# A nanobody interface on a DUF1330 domain-containing protein

An aspartate stands out on one helix of this target, a negative charge among leucine, phenylalanine, valine and isoleucine side chains. The target is a DUF1330 domain-containing protein from Chloroflexota, and its sequence here may cover only one domain.

Target sequence: MSSLYELKYDELLAEFDRYVIEHPEFVSQVPDGALIVLVDNNDPEFSRHSLDISRRYHLHDDTPDRPVVYVDVGELAPARSRLIRPRVVSAPIQLAHV

Starting nanobody (VHH, 119 residues): QVKLEESGGGLVQAGRSLRLSCAASEHSGRIRIMGWFRQAPGKERESVAVIFTETGAASYADSVKGRFTISRDNAKKTLYLQMNSLKPEDTAVYYCAALVSFPALYHSWGQGTQVTVSS

Predicted structure:
Amino acid sequence: MSSLYELKYDELLAEFDRYVIEHPEFVSQVPDGALIVLVDNNDPEFSRHSLDISRRYHLHDDTPDRPVVYVDVGELAPARSRLIRPRVVSAPIQLAHV
Amino acid sequence: QVKLEESGGGLVQAGRSLRLSCAASEHSGRIRIMGWFRQAPGKERESVAVIFTETGAASYADSVKGRFTISRDNAKKTLYLQMNSLKPEDTAVYYCAALVSFPALYHSWGQGTQVTVSS
Repeated sequence: MSSLYELKYDELLAEFDRYVIEHPEFVSQVPDGALIVLVDNNDPEFSRHSLDISRRYHLHDDTPDRPVVYVDVGELAPARSRLIRPRVVSAPIQLAHV
Repeated sequence: QVKLEESGGGLVQAGRSLRLSCAASEHSGRIRIMGWFRQAPGKERESVAVIFTETGAASYADSVKGRFTISRDNAKKTLYLQMNSLKPEDTAVYYCAALVSFPALYHSWGQGTQVTVSS
């Protein structure tokens, strides 16, 4: 359960980072100091775990009335490899003695 | 939780340069993205530049591209904005912002520093 959540969360976080770098104006829609909860309306179990974790964080938060914003991640575009010209190589001898 | 403190603003003649700094406090979260935003009187806050802290990849508003450079000193957790060839339309309050994660995702803003560019 939590490891499936962690895998999806890490993936979505990386996509969110890339989205923000490409669309920095998005951050202006988020209230100052807000807690941002990533949710997926097509995945209720992920969304429940995301809400549970944000609630536990909020209980120990030194800013107890921090605004909370929910970001529905929507649909992901088809994945594309970021590799540029990967090559098959012989065993890298220098890595073998490290 | 991260606290952000801007410095380096001031009054400067058009064509001159300023360098803004933003110090990030010690914190348990991971700063993933930092950025500079600005708000001129009567206008909405707009993005100026953002940087992905892990790789240093940066994005700039078209109005500042080629004139401004965002950078970060990872050791000091300090964000910089080098502003060259300043124009009167760059006059604004400049805000530092950070997107922080682990275990939760939140974003934080500084209090702002005034930059005024005279003709």

That aspartate is the target's Asp17. The site also took in a helical stretch from Pro24 to Ser28, a loop from Val30 to Asp32, a strand from Gly33 to Ile36, and Tyr57 and Arg66. Numbering is sequential along each chain and follows no antibody scheme. All structures and binding effects were predicted by computation, and none was measured.

Every mutation was in the nanobody. Each mutant was built on and compared with the template, meaning the best design up to that point.

## CDR3 and CDR2

The mutation p.Ser101Gly removed a small CDR3 side chain, whose contacts were unknown because the starting design could not be placed reliably on the target. Computed binding stayed about level. The mutant had no dependable placement either, and the template was kept.

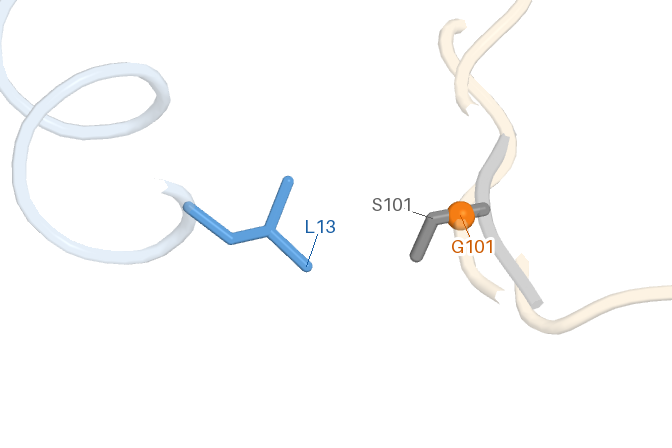
The p.Ser101Gly site near target Leu13, with the old side chain in gray, the new residue in orange and the target in blue. Throughout, dashed lines are the polar contacts of just the one model drawn; the text goes by what most predictions agree on, which may be fewer bonds.

In CDR2, p.Phe52Ser exchanged an aromatic ring, also without known contacts, for a small hydroxyl side chain. Computed binding went up sharply, and this mutant became the template. The nanobody now had a defined pose, with Ser52 against target Ile21. The ring had probably been too bulky to let this face settle against the helix.

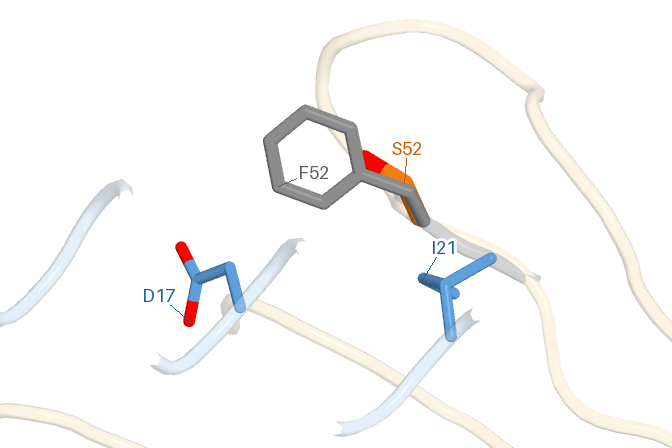
Close-up of p.Phe52Ser with target Asp17 and Ile21.

## The helix, the strand and Tyr57

Leu105 of CDR3 lay against target Leu13, Phe16, Ile36 and Leu38, and its backbone hydrogen-bonded to that of Ile36. With p.Leu105Asp, computed binding hardly moved and the template stood. Asp105 held no stable contact, while nanobody Leu99 shifted from target Phe16 to Val20, and Pro103 replaced Tyr106 against target Tyr57. This rearrangement may have offset the loss.

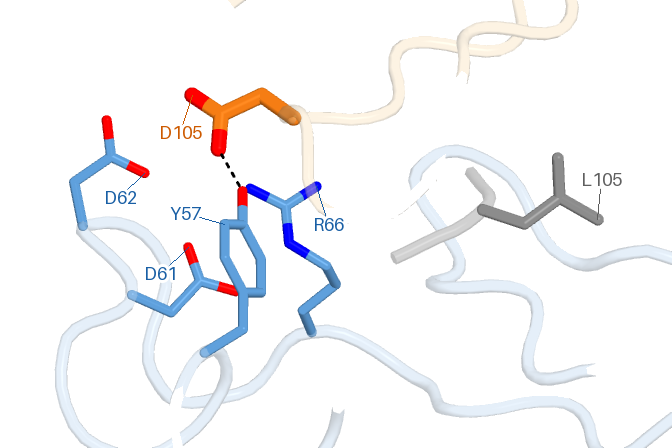
The p.Leu105Asp site with target Tyr57, Asp61, Asp62 and Arg66, the old binder laid onto the new pose.

A double mutant combined p.Ile33Lys in CDR1 with p.Ala57Pro in CDR2. Ile33 had rested on target Asp17, Val20 and Ile21, whereas Ala57 only grazed Ile21. It was a much poorer predicted binder and was dropped. No reliable pose remained. A charge on the hydrophobic patch or a proline constraining CDR2 could each have been responsible.

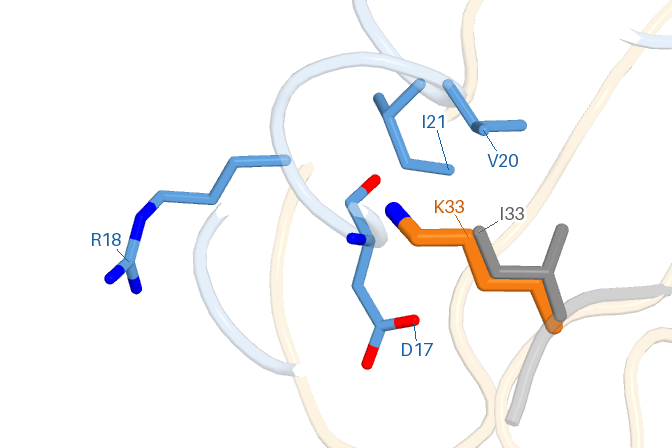
The p.Ile33Lys variant laid onto the earlier design's pose, with target Asp17, Arg18, Val20 and Ile21.

The CDR3 mutation p.Phe102Trp enlarged a ring that leaned on target Tyr57. The mutant was neither a better nor a poorer predicted binder, and it was not retained. Trp102 found no lasting partner, but nanobody Pro103 reached Tyr57 and His107 reached target Val30. The contact from position 102 thus seemed dispensable.

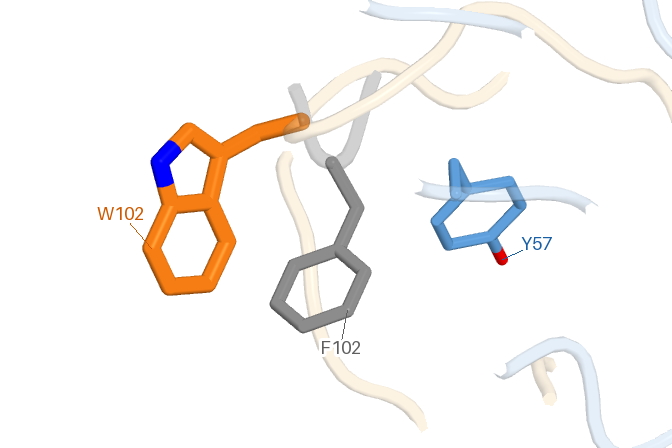
Close-up of p.Phe102Trp with target Tyr57.

Another mutant paired p.Ser59Leu in CDR2 with p.Phe102Tyr. Ser59 had touched target Ile21 and hydrogen-bonded to its backbone, and Phe102 had touched Tyr57. Computed binding went down steeply, so neither mutation was kept. Leu59 lay against target Glu22 and Pro24 instead, while Tyr102 stayed on Tyr57. Losing the hold on Ile21 may have mattered, but the two effects could not be separated.

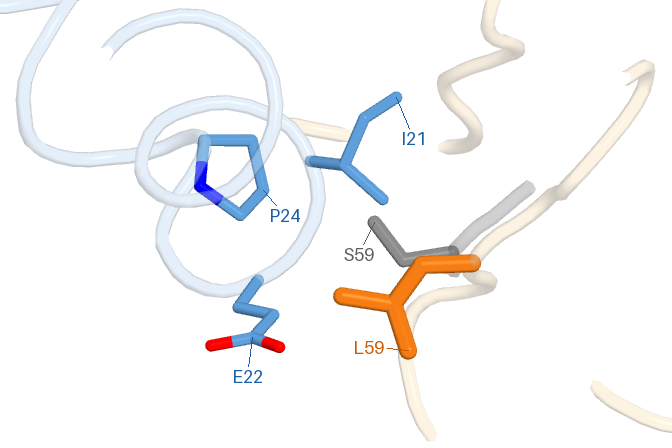
Close-up of p.Ser59Leu with target Ile21, Glu22 and Pro24.

## Around Asp17 and Tyr57

Arg32 of CDR1 lay along target Leu13 and Asp17 and formed a salt bridge with the aspartate. The conservative p.Arg32Lys gave a poorer predicted binder and was set aside. Lys32 kept these interactions, and nanobody His107 and Trp109 picked up target Val30 and Val27, so the contacts did not explain the drop. Arginine's broad guanidinium group may engage the carboxylate better than a lysine amine does.

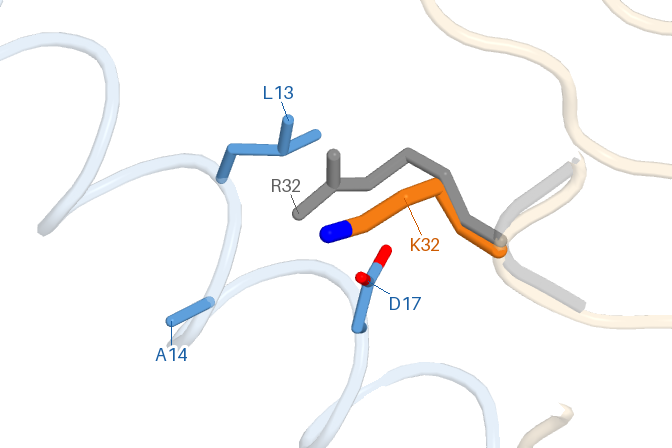
Close-up of p.Arg32Lys with target Leu13, Ala14 and Asp17.

With p.Ala104Val, a CDR3 residue touching target Tyr57 became larger and branched. Computed binding was essentially unchanged, as was the template. Val104 reached target Leu35, Ile53 and Ser54 as well as Tyr57. However, nanobody Tyr106 gave way to Pro103 on Tyr57, and Gln1 left target Asp62, so gains and losses may have cancelled.

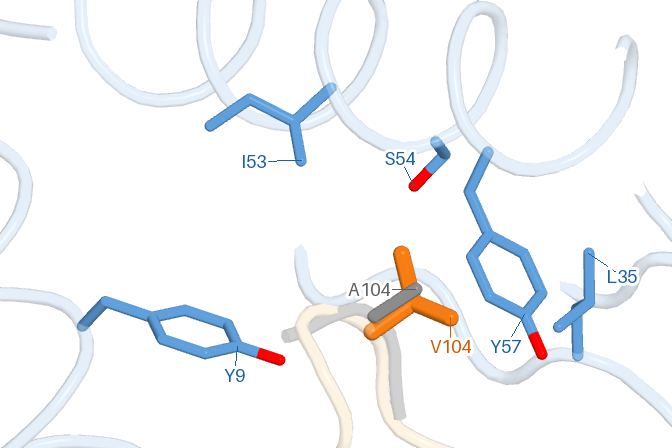
Close-up of p.Ala104Val with target Tyr9, Leu35, Ile53, Ser54 and Tyr57.

The mutation p.Arg32Tyr put a neutral ring in place of the arginine that met target Leu13 and Asp17. Computed binding went down a long way, and Arg32 stayed. Tyr32 still touched both residues but could not form the salt bridge. Together with the lysine mutant, this suggested that the positive charge mattered and that arginine supplied it best.

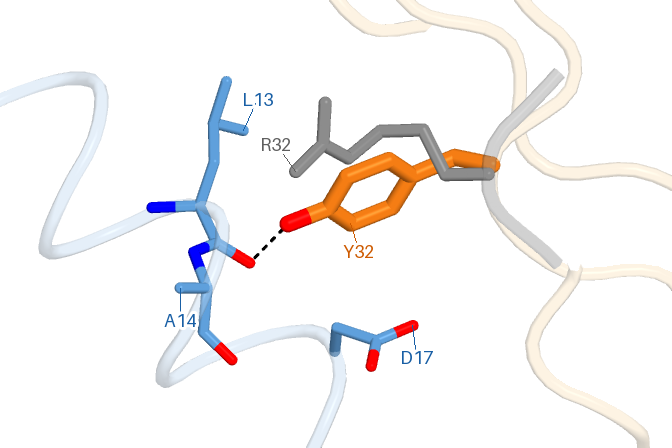
Close-up of p.Arg32Tyr with target Leu13, Ala14 and Asp17.

Next door, p.Ile33Gly removed the side chain covering target Asp17, Val20 and Ile21. The result was a far poorer predicted binder, which was discarded. Its position on the target could no longer be established. Glycine probably left the hydrophobic patch uncovered, and may also have loosened CDR1.

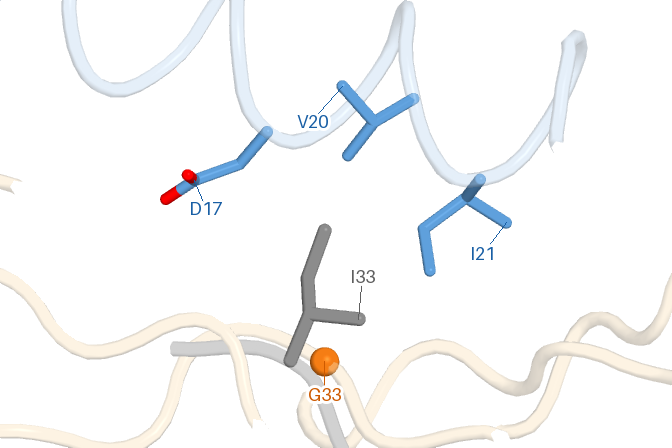
Close-up of p.Ile33Gly with target Asp17, Val20 and Ile21.

## The loop leading into the strand

His107 of CDR3 touched target Val27 and paired, backbone to backbone, with Gly33 and Ala34. On mutation to serine, p.His107Ser, computed binding went up, and the mutant took over as template. Ser107 kept the pairing and added side-chain hydrogen bonds to the backbone of target Pro31, Gly33 and Ala34. Nanobody Trp109 gained target Val27 and a backbone hydrogen bond to Asp32, although Arg45 lost its salt bridge to that aspartate. Nanobody Leu99 moved from target Phe16 to Val20. A small hydroxyl probably fitted this exposed backbone more closely than an imidazole ring could.

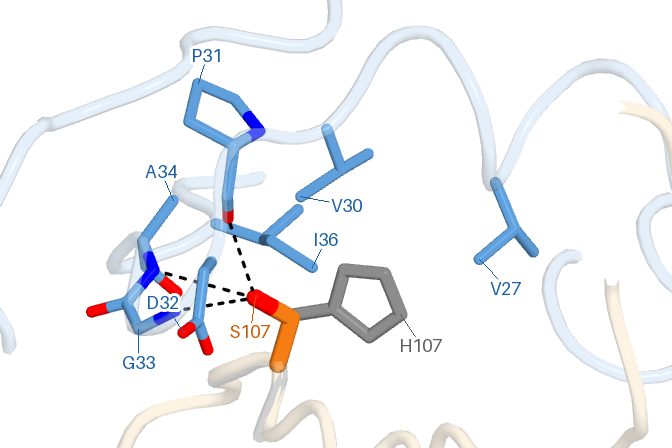
Close-up of p.His107Ser with target Val27, Val30, Pro31, Asp32, Gly33, Ala34 and Ile36.

## The helical face and its edges

Val50 in CDR2 sat against target Ile21 and Pro24. Enlarging it with p.Val50Tyr left computed binding about where it was, and the template was unchanged. Tyr50 reached Pro24 and Val27, while nanobody Phe37 and Trp109 lost Val27, and Ser47 gained a hydrogen bond to the Pro24 backbone. The ring seemed mainly to redistribute contacts.

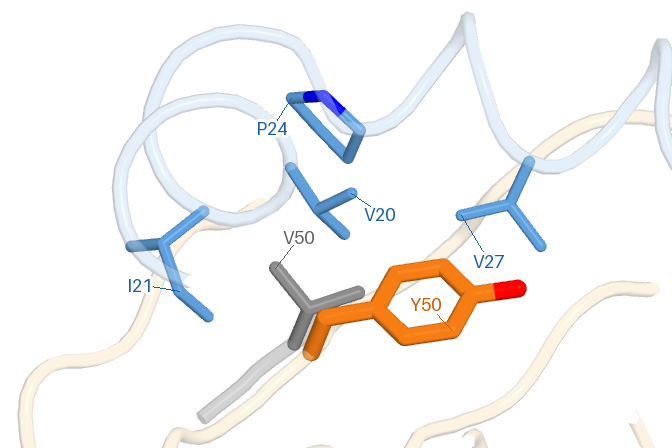
Close-up of p.Val50Tyr with target Val20, Ile21, Pro24 and Val27.

The mutation p.Arg32Tyr was then combined with p.Ser52Met. Arg32 had touched target Leu13 and formed the Asp17 salt bridge, and Ser52 had touched Ile21. This was a much poorer predicted binder and was not carried forward. Met52 reached Asp17 as well as Ile21, but the salt bridge was gone, as was a backbone hydrogen bond from nanobody Pro103 to target Tyr9. Tyr32 alone had been very costly on the earlier template, so methionine's own effect remained uncertain.

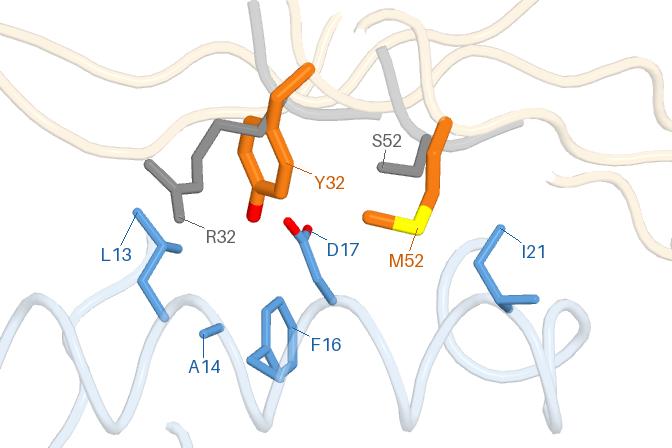
Close-up of p.Arg32Tyr and p.Ser52Met with target Leu13, Ala14, Phe16, Asp17 and Ile21.

In p.Ser59Arg, a long cationic side chain replaced the serine that touched target Ile21 and hydrogen-bonded to its backbone. There was no clear change in computed binding, and serine was retained. Arg59 lay against Ile21 and Glu22 without the hydrogen bond. That bond therefore appeared nonessential, and its loss alone was unlikely to explain the earlier Leu59 double mutant.

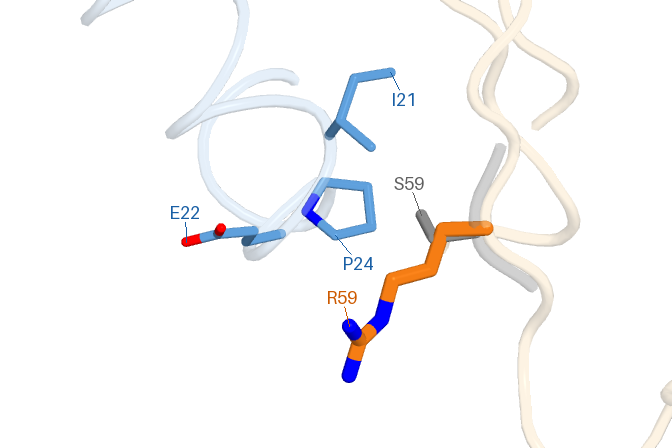
Close-up of p.Ser59Arg with target Ile21, Glu22 and Pro24.

The mutation p.Leu105Glu introduced an acid where leucine met target Leu13, Phe16 and Ile36. The mutant was a comparable predicted binder and did not replace the template. Glu105 kept Leu13, Ile36 and the backbone pairing, lost Phe16, and hydrogen-bonded to target Tyr9, which nanobody Pro103 released. Its methylene groups may have stood in for part of the leucine.

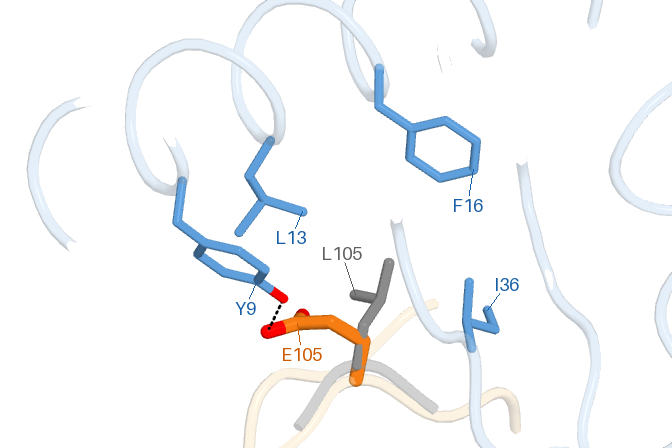
Close-up of p.Leu105Glu with target Tyr9, Leu13, Phe16 and Ile36.

A single methylene was added by p.Val50Ile to the side chain facing target Ile21 and Pro24. Computed binding held steady, and Val50 remained. Ile50 touched the same residues, while nanobody Ile33 lost target Val20. As with tyrosine, the extra bulk seemed to be accommodated without benefit.

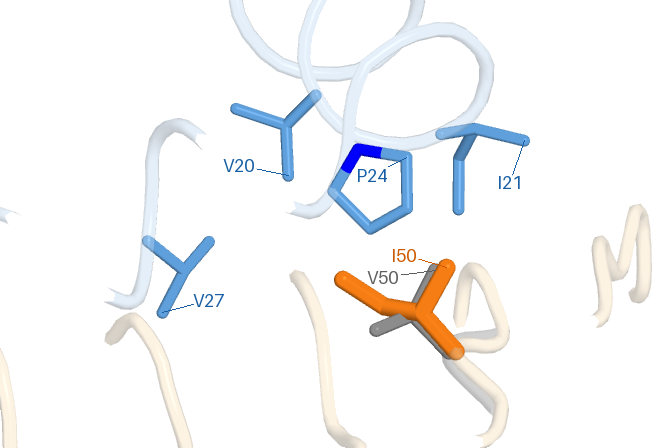
Close-up of p.Val50Ile with target Val20, Ile21, Pro24 and Val27.

## Around Val20 and the strand

Leu99 of CDR3 rested on target Val20 and was the site of p.Leu99Arg. Computed binding went down heavily, and the mutant was rejected. No trustworthy pose emerged. A long, charged side chain was probably hard to bury on this hydrophobic surface, even with Asp17 nearby.

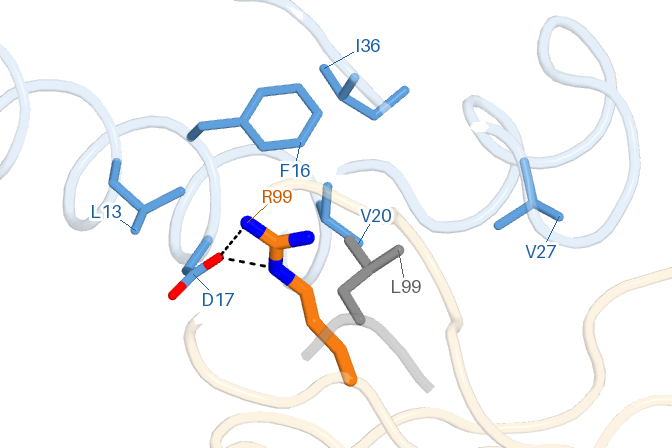
Close-up of p.Leu99Arg with target Leu13, Phe16, Asp17, Val20, Val27 and Ile36.

One mutant joined p.Ile33Gly to p.Ser101Tyr. Ile33 had contacted target Asp17, Val20 and Ile21, while Ser101 had no persistent partner. The combination made a far poorer predicted binder and was abandoned. It could not be placed with confidence, just as with Gly33 alone. Tyr101 did not rescue it, but its separate effect was unknown.

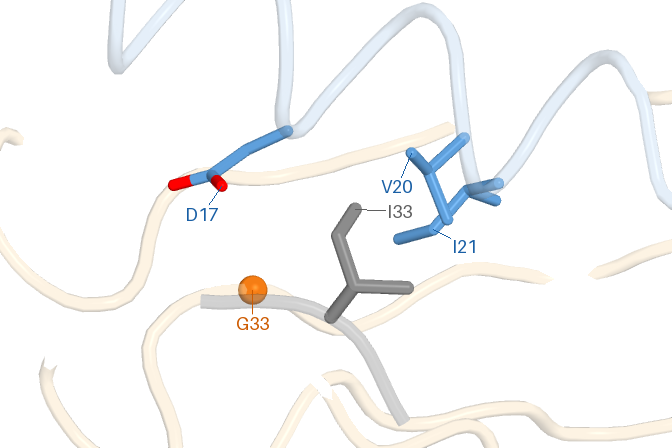
Close-up of p.Ile33Gly with target Asp17, Val20 and Ile21.

The pair p.Ile33Phe and p.Tyr106Gln changed both the CDR1 residue on target Asp17, Val20 and Ile21 and a CDR3 residue on target Leu35. Computed binding went up, and both mutations entered the template. Phe33 spanned Val20, Ile21 and Val27, while Gln106 kept Leu35 and hydrogen-bonded to target Tyr57 and Arg66. Nanobody Leu99 moved from Val20 to Val27, and Gln1 gained a hydrogen bond to target Asp32. Wider hydrophobic coverage and the new polar contacts were both plausible causes, but neither mutation was tried alone.

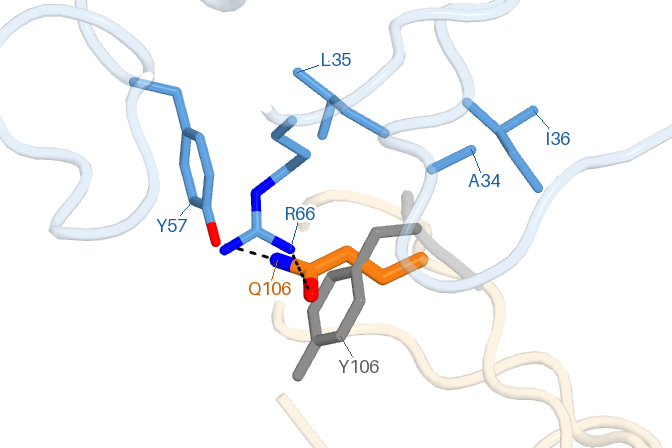
Close-up of p.Tyr106Gln with target Ala34, Leu35, Ile36, Tyr57 and Arg66.

## The whole interface

That last mutant was the best design overall, carrying p.Ile33Phe, p.Phe52Ser, p.Tyr106Gln and p.His107Ser. It was a far better predicted binder than the starting nanobody, and its interface was modelled with confidence.

Final sequence: QVKLEESGGGLVQAGRSLRLSCAASEHSGRIRFMGWFRQAPGKERESVAVISTETGAASYADSVKGRFTISRDNAKKTLYLQMNSLKPEDTAVYYCAALVSFPALQSSWGQGTQVTVSS

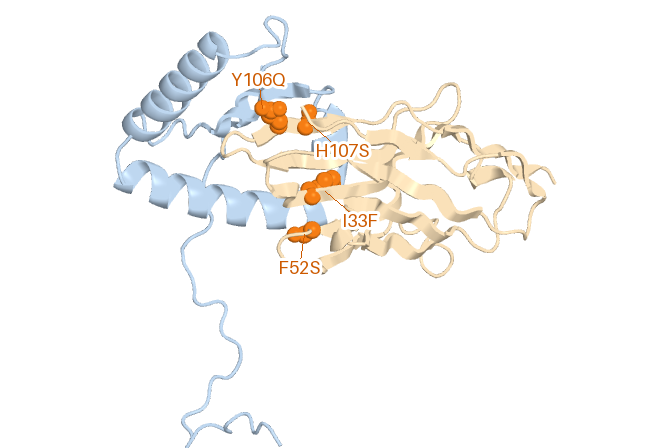
The whole final complex, with the target in pale blue, the binder in pale orange and the side chains that differ from the start as orange spheres.

On the helical face, the predictions favored arginine at nanobody position 32 to pair with target Asp17. They favored hydrophobic side chains at 33 and 99 over target Val20, Ile21 and Val27, and a small serine at 52 beside Ile21. Nanobody Glu54 remained close to the like-charged Asp17 and was never varied.

Along the target's loop and strand, the predictions favored CDR3 backbone pairing and a small hydrogen-bonding side chain at 107, with nanobody Trp109 lying alongside. Glutamine at 106, reaching target Tyr57 and Arg66, was favored in combination with Phe33. Nanobody positions 50, 59, 102, 104 and 105 tolerated the single substitutions tried, without a predicted gain.

The changes to avoid, according to the predictions, were lysine or especially tyrosine at 32, glycine at 33, phenylalanine at 52 and arginine at 99. Lys33 with Pro57, and Leu59 with Tyr102, were disfavored as pairs.